# Shaping a minibinder against a bacterial methyltransferase

A loop tyrosine, with an aspartate beside it, marks the site considered here on a bacterial methyltransferase. The binder was a helical protein of 90 residues. All structures and outcomes below came from computational prediction and may not describe real binding.

Target sequence: MKKIRPTSGKVKQALFNILYDITGESFLDLFAGTGEIGLTAVKKGASQVIFVEKDRKRAEQIKKKVSKYTQNFKVITADAIKFLKNYKKEAFDIIFADPPYDYKDYEKLIDLALEKLSENGVFILEHRSDRHFGADEERTYGDTTLSFWRKA

Starting binder: MTPLTEADIRRLRRSFGIDGANDEHPALNRAFLDYLRNGVPADSPAAAAAAMAGLSPEDRRRFRRRRAHLHFEAWRTGLSAQEVADRLLQ

In silico complex, binder last:
């Protein structure tokens, strides 16, 4: 199993400062890992948070951790791209993705995520700073970059 | 900082229901236009809540998303939310 690279505290703080007020927004944490990003969204008032995590053990741990704060969330044990392809319900206001370091399917991930955004929604990709994906805006924090696409 | 271009302004005006081309949610469009004119100077959760008080739950969700997009454009361009709103209102 590949190591989980958690989002740094500085990067997390920057992300949520940029997102500003997420009260009542739906939030998708596509590569949830420890669930820290999606849990922060819960704490900041997001109304519907879905965590997608491929590893069953990590998914169970997310469920235990988040249930202490809210009952309005879902944890889905699935591959992110398969989840996006199969998801047919309401679009998401905010989609966050921090795929593993050696992830190969960035173009497909980005295209699918953008399809699942609500009008005026935002997709955020955390990736290595030596990569560029044509985002509307980027912010670099050392070797880590946040890339942003806003729909509309 | 990325500039707020004329193309951006046209896109945002359409998306926020300002230019009349998108009249799918008329009550939302009126509330958001009023918010751009009168509520953005305060730029507070209270001003936003007041502006959407008469909207349906679904239109309140749409209002919040438009407001978030306004602030994203302010952040992206280095302008204040009021400066972006002023540009959208001409």
């Amino acid at each position: 199993m590949k190591k989980i690279r958690p989002t740094s505290g500085k990067v997390k703080q920057a992300l949520f400062n940029i997102l500003y007020d997420i009260t009542g927004e739906s939030f998708l944490d596509l590569f949830a890992g420890t669930g820290e990003i999606g849990l922060t969204a819960v704490k900041k008032g997001a109304s519907q948070v879905i965590f997608v995590e491929k590893d069953r053990k990590r998914a169970e741990q997310i469920k235990k951790k988040v249930s202490k704060y809210t009952q309005n969330f879902k944890v889905i044990t699935a591959d992110a791209i398969k989840f996006l392809k199969n998801y047919k319900k309401e679009a998401f206001d905010i989609i966050f993705a921090d795929p593993p370091y050696d992830y190969k399917d960035y173009e497909k991930l980005i295209d699918l995520a953008l399809e699942k955004l609500s009008e005026n929604g935002v997709f955020i990709l955390e990736h290595r700073s030596d990569r560029h994906f044509g985002a509307d805006e980027e912010r670099t924090y050392g070797d880590t970059t946040l890339s942003f696409w806003r729909k509309a | 900082m990325t500039p707020l271009t004329e193309a951006d302004i046209r896109r945002l005006r359409r998306s926020f229901g300002i230019d009349g081309a998108n009249d799918e949610h008329p009550a939302l469009n009126r509330a958001f236009l009023d918010y751009l004119r009168n509520g953005v100077p305060a730029d507070s959760p209270a001003a936003a809540a007041a502006a959407m008080a008469g909207l349906s739950p679904e239109d309140r969700r749409r209002f919040r998303r438009r407001r978030a997009h306004l602030h994203f454009e302010a952040w992206r361009t280095g302008l204040s939310a009021q400066e972006v709103a002023d540009r959208l209102l001409q």

The starting design, which served as the first lead, met the target mainly through its fourth helix. Along that helix, R65 paired with target D93, R67 paired with target D21, and H71 lay against target Y20. Binder F72 and W75 rested on a surface formed by target I18, F148 and neighbouring strand residues. Each round applied substitutions to the current lead, and all substitutions refer to the binder.

## Round 1: R66K/R76M

For binding to the target, R66K/R76M was predicted to be very harmful, and the starting design remained the lead. Both positions lay in helix 4, where R66 had only grazed target N120 and R76 had packed against target E137. The variant could not be placed with confidence. Methionine removed a positive charge beside an acidic residue, a plausible cost, though the two substitutions could not be separated.

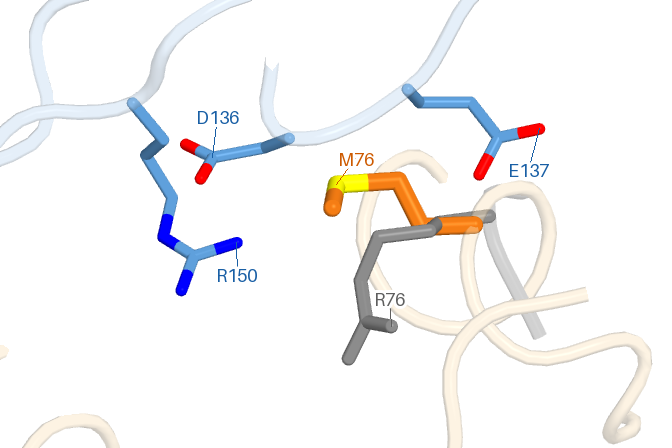
R76M near target D136, E137 and R150, with the old side chain gray, the new one orange and target residues blue. The close-ups each come from a single predicted structure, whose polar contacts are dashed; the text goes by what most predictions agree on, which may be fewer bonds.

## Round 2: M1Q/A68N

With M1Q/A68N, the binder ended up binding better in the model, and this variant became the current lead. Position 1, at the loop-like start of the chain, made no lasting contact in either form. In helix 4, A68 had scarcely reached target R150, whereas N68 hydrogen-bonded to target E25 and the backbone of D21.

Nearby, binder R67 gained packing against target Y20 and H71 gained a hydrogen bond to it. Binder R65 lost its hydrogen bond to target S118 but packed against N120. The short amide's fit to the polar loop was the likelier source of the gain, although it was not tested alone.

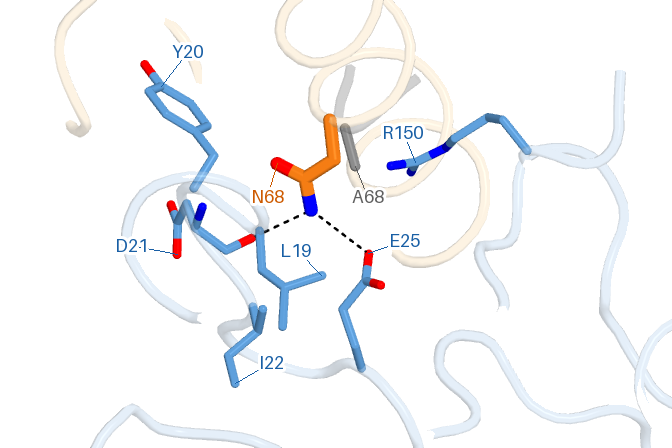
A68N beside target Y20, D21, E25 and R150.

## Round 3: R11K/N68Q

The expected effect of R11K/N68Q was reduced target engagement, so the lead was kept. In helix 1, lysine packed against target A152 as arginine had. Q68 gave up the asparagine's partners, instead packing on target L19 and hydrogen-bonding to its backbone and to R150. Binder F72 picked up target I18, but H71 lost its hydrogen bond to Y20. One extra methylene apparently carried the amide to less useful partners.

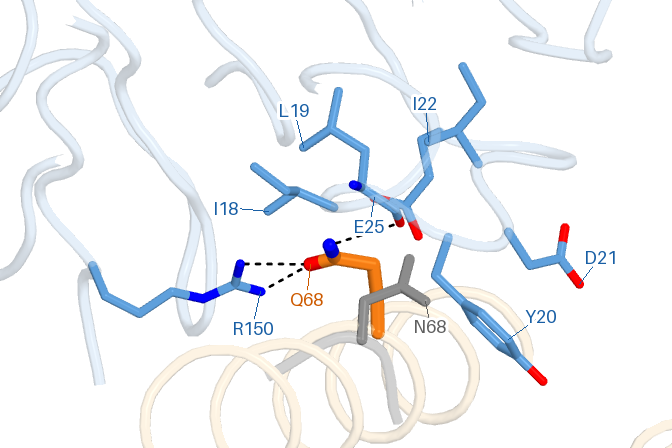
N68Q among target L19, D21, E25 and R150.

## Round 4: R67E/F72V

Introducing R67E/F72V brought a steep decline in predicted binding, and the pair was discarded. R67 had engaged target Y20 and formed a salt bridge with D21, while F72 had packed on target F148 and R150. No reliable complex emerged. Glutamate would be expected to repel D21, and valine offers far less packing surface than a phenyl ring, so either could have been responsible.

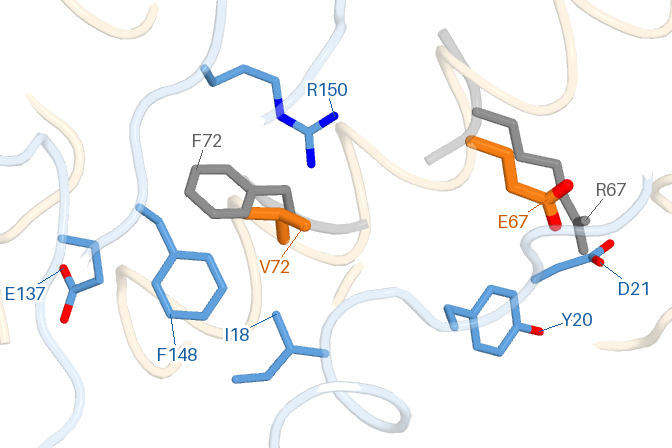
R67E/F72V with target Y20, D21, F148 and R150.

## Round 5: R67S/R76K

R67S/R76K was computed to be harmful to binding and did not displace the lead. Serine retained only a glancing contact with target Y20, and the salt bridge to D21 disappeared. K76 kept both the positive charge and the packing against target E137, and binder F72 gained contact with target I18. The contacts therefore pointed to the shortening at position 67 as the more probable cause.

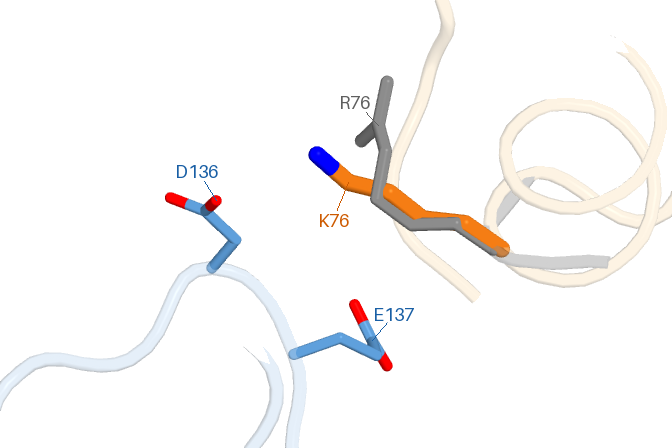
R76K next to target D136 and E137.

## Round 6: A7E/Q82E

As for A7E/Q82E, the binder was predicted to bind better, and both substitutions were carried forward. Neither position 7 in helix 1 nor position 82 in helix 5 touched the target consistently, before or after. The contacts did not explain this result.

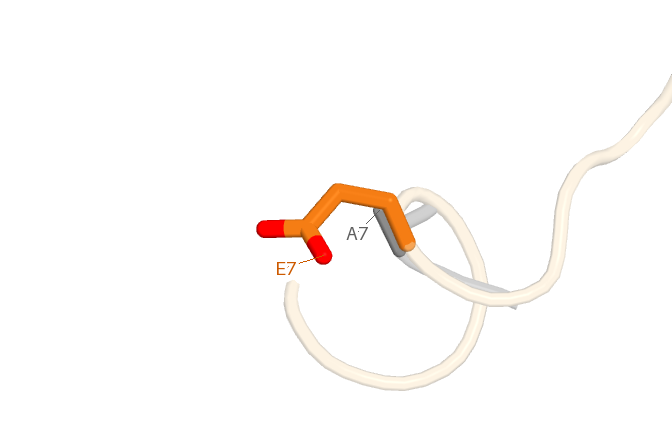
A7E, with no target residue close enough to be drawn.

## Round 7: D43N/T77S

Modelled target engagement improved with D43N/T77S, which became the current lead. Binder D43, in a loop, had hydrogen-bonded to target Y20, but N43 held no stable contact. Position 77 in helix 4 stayed clear of the target as either residue.

The gains appeared elsewhere. Binder R67 traded its hydrogen bond to target Y20 for packing on D21 and a hydrogen bond to the D21 backbone, while R76 reached the backbone of target D136. These arginines may have settled more favorably, but neither substitution could be given the credit.

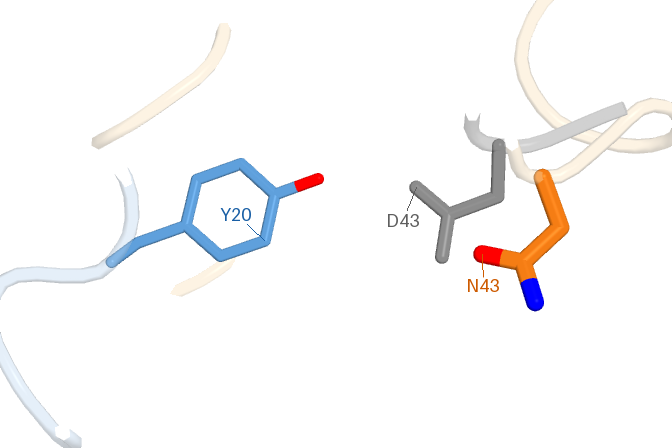
D43N near target Y20.

## Round 8: R11F/H69Y

Introducing R11F/H69Y produced a large drop in expected binding, leaving the lead unchanged. F11 still packed on target A152. In helix 4, H69 had hydrogen-bonded to target N120 and packed on R150 and A152. Y69 packed on N120 and R150, but its hydrogen bond went to the K151 backbone.

Binder F72 moved from target R150 toward I18 and V122, and R65 lost its packing on target S118. A new salt bridge between binder D8 and target R150 did not compensate. The longer tyrosine may have unsettled its neighbours.

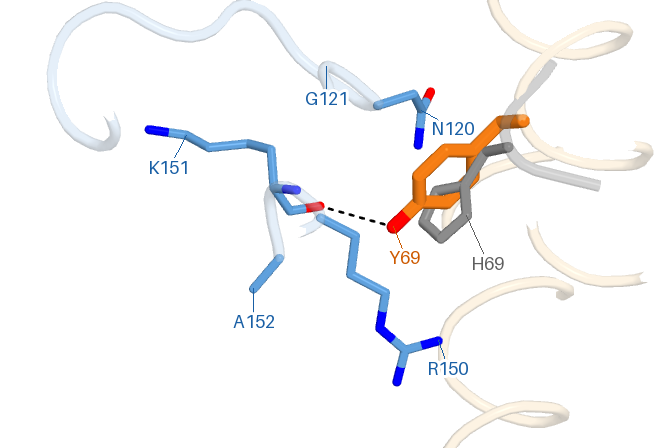
H69Y beside target N120, R150, K151 and A152.

## Round 9: S15T/R67H

For binding, S15T/R67H was predicted to be strongly harmful, and it was set aside. In helix 1, T15 packed on target A152 and lacked the serine's hydrogen bond to N120. H67 still lay against target Y20 but lost all contact with D21, as might be expected of a shorter, mostly neutral side chain. Binder H71 also lost its hydrogen bond to Y20, and R65 its packing on N120.

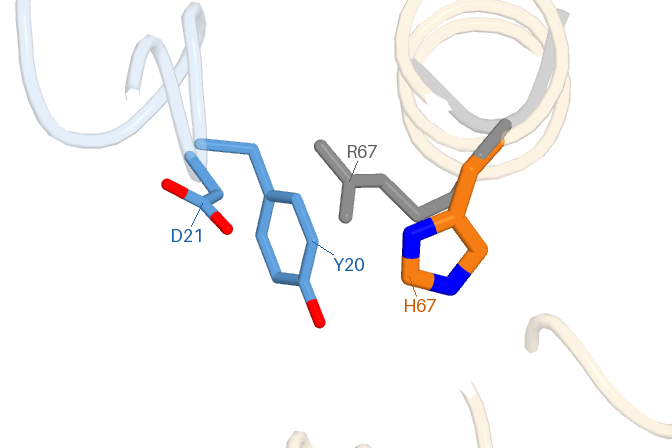
R67H with target Y20 and D21.

## Round 10: S15Q/N68G

With S15Q/N68G, the binder ended up binding much worse in the model, and the lead stood. Like threonine, Q15 touched target A152 and missed N120, suggesting that the hydrogen bond needed serine's small size. G68 made a backbone hydrogen bond to target R150, but the link to D21 was gone. Binder R67 and H71 lost their hydrogen bonds to the target's D21 backbone and Y20, respectively. Glycine may also have loosened the helix.

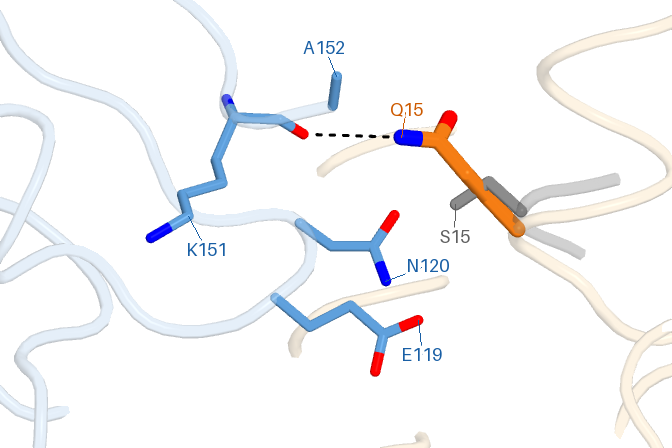
S15Q near target N120 and A152.

## Round 11: E58L/R76Q

Predicted engagement fell sharply with E58L/R76Q, which was not retained. Binder E58, in helix 4, had sat near the like-charged target E90, so leucine might have relieved a repulsion. Glutamine, however, could not reproduce the salt bridge that R76 by then made with target E137. The model found no dependable binding arrangement, which concealed any benefit at position 58.

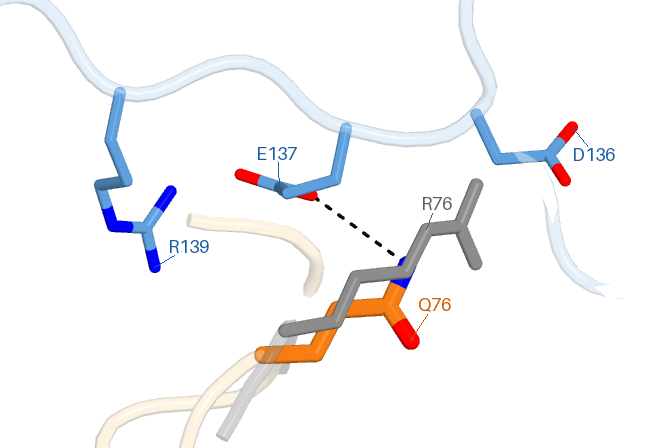
R76Q near target D136, E137 and R139.

## Round 12: R65Y/R67E

Introducing R65Y/R67E caused a severe decline in computed binding, and the lead was kept. R65 had bridged to target D93, packed on S118 and N120, and hydrogen-bonded to the E119 backbone. R67 had paired with target D21. The variant's position on the target was uncertain, plausibly because both acidic residues had lost their positive partners and D21 now faced a like charge.

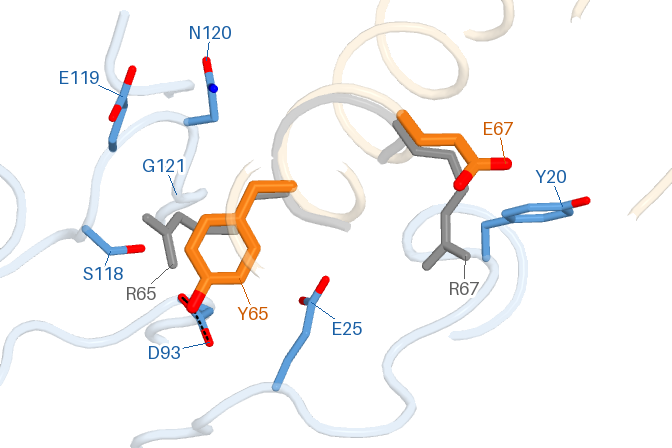
R65Y/R67E with target Y20, D93, S118, E119 and N120.

## Round 13: R11Y/R76S

R11Y/R76S was expected to be highly harmful to binding and was not adopted. Y11 preserved the packing on target A152 and added a hydrogen bond to its backbone. S76 hydrogen-bonded to target E137 but gave up the salt bridge, the packing and the link to D136. A small hydroxyl seemed a poor replacement for a long cation, though a cost at position 11 could not be excluded.

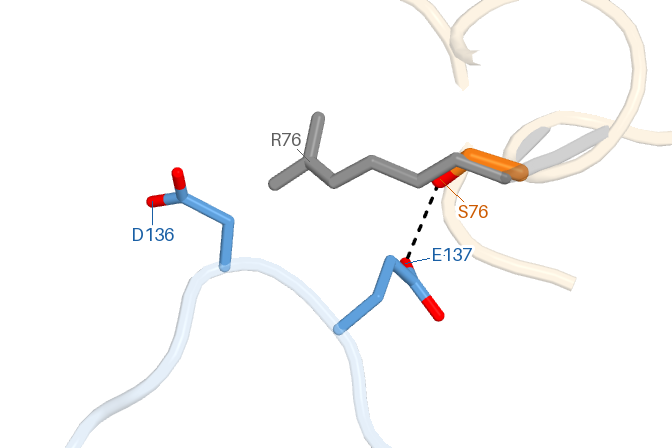
R76S next to target D136 and E137.

## Round 14: H71R/W75F

As for H71R/W75F, the binder was predicted to bind far worse, and the lead remained in place. R71 left target Y20 for L19, the D21 backbone and a salt bridge with E25. F75 packed on the same target residues as tryptophan (I18, E137, R139 and F148), and its backbone hydrogen-bonded to R139.

The whole binder shifted, however. Its Y35, V40 and N43 met the target's Y20–D21 loop, while T2 and S15 lost their hydrogen bonds to target E137 and N120. The new contacts apparently did not make up for the displacement.

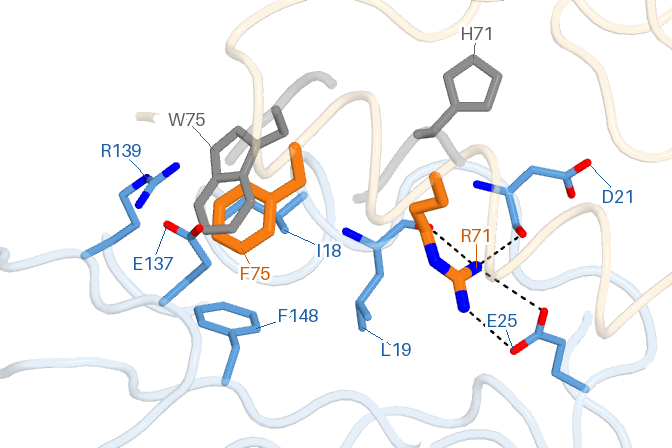
H71R/W75F among target I18, L19, D21, E25, R139 and F148.

## Round 15: F16T/W75V

Modelled engagement was greatly reduced by F16T/W75V, and the pair was rejected. Binder F16, in helix 1, had only brushed target N120, whereas W75 had spanned target I18, E137, R139 and F148. No trustworthy placement was obtained. Valine was probably too small to cover that surface, although losing F16 might also have disturbed the binder's fold.

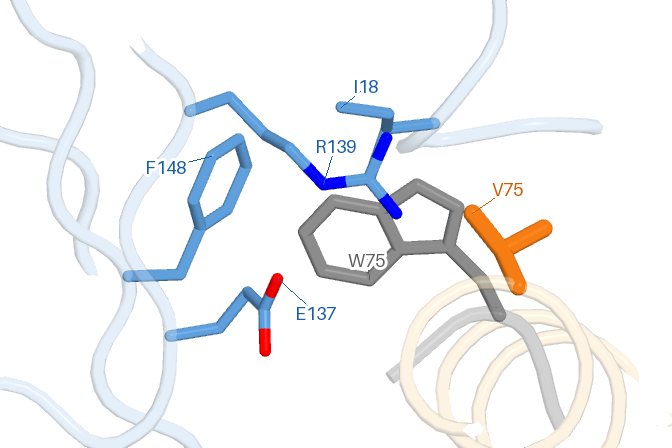
W75V near target I18, E137, R139 and F148.

## The final design and what the target favors

The best design overall was the lead from round 7, carrying M1Q/A7E/D43N/A68N/T77S/Q82E. Its interface was confidently modelled, and it was predicted to bind far better than the starting design.

Final binder: QTPLTEEDIRRLRRSFGIDGANDEHPALNRAFLDYLRNGVPANSPAAAAAAMAGLSPEDRRRFRRRRNHLHFEAWRSGLSAEEVADRLLQ

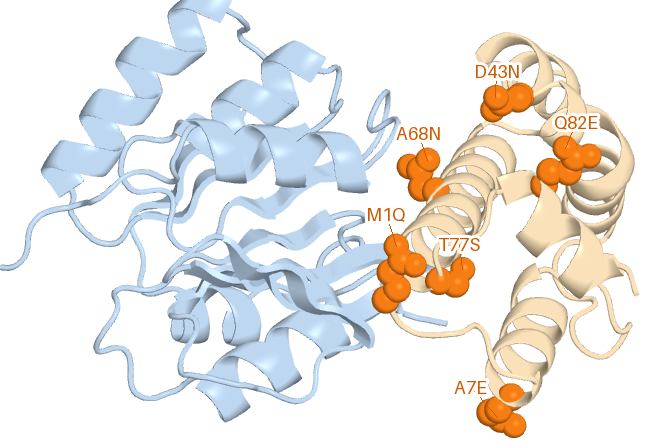
The final complex, with the target pale blue, the binder pale orange and the side chains that differ from the start as orange spheres.

Because substitutions came in pairs, preferences at single positions remained inferences. The predictions favored a helix presenting long, positive side chains to the target's acidic residues: binder R65 to D93, R67 to D21 and R76 to E137. Binder R61, never varied, also bridged to target E90 and D93. Large aromatics were favored at binder F72 and W75, covering target I18, F148 and the adjacent long side chains.

Around these, the models preferred polar groups of a particular reach: binder N68 for the target's D21 backbone, H71 for Y20, and S15 and H69 for N120. The predictions argued against neutralizing or reversing the interface arginines, shrinking the aromatics, or resizing these polar residues, even where a replacement offered new hydrogen bonds.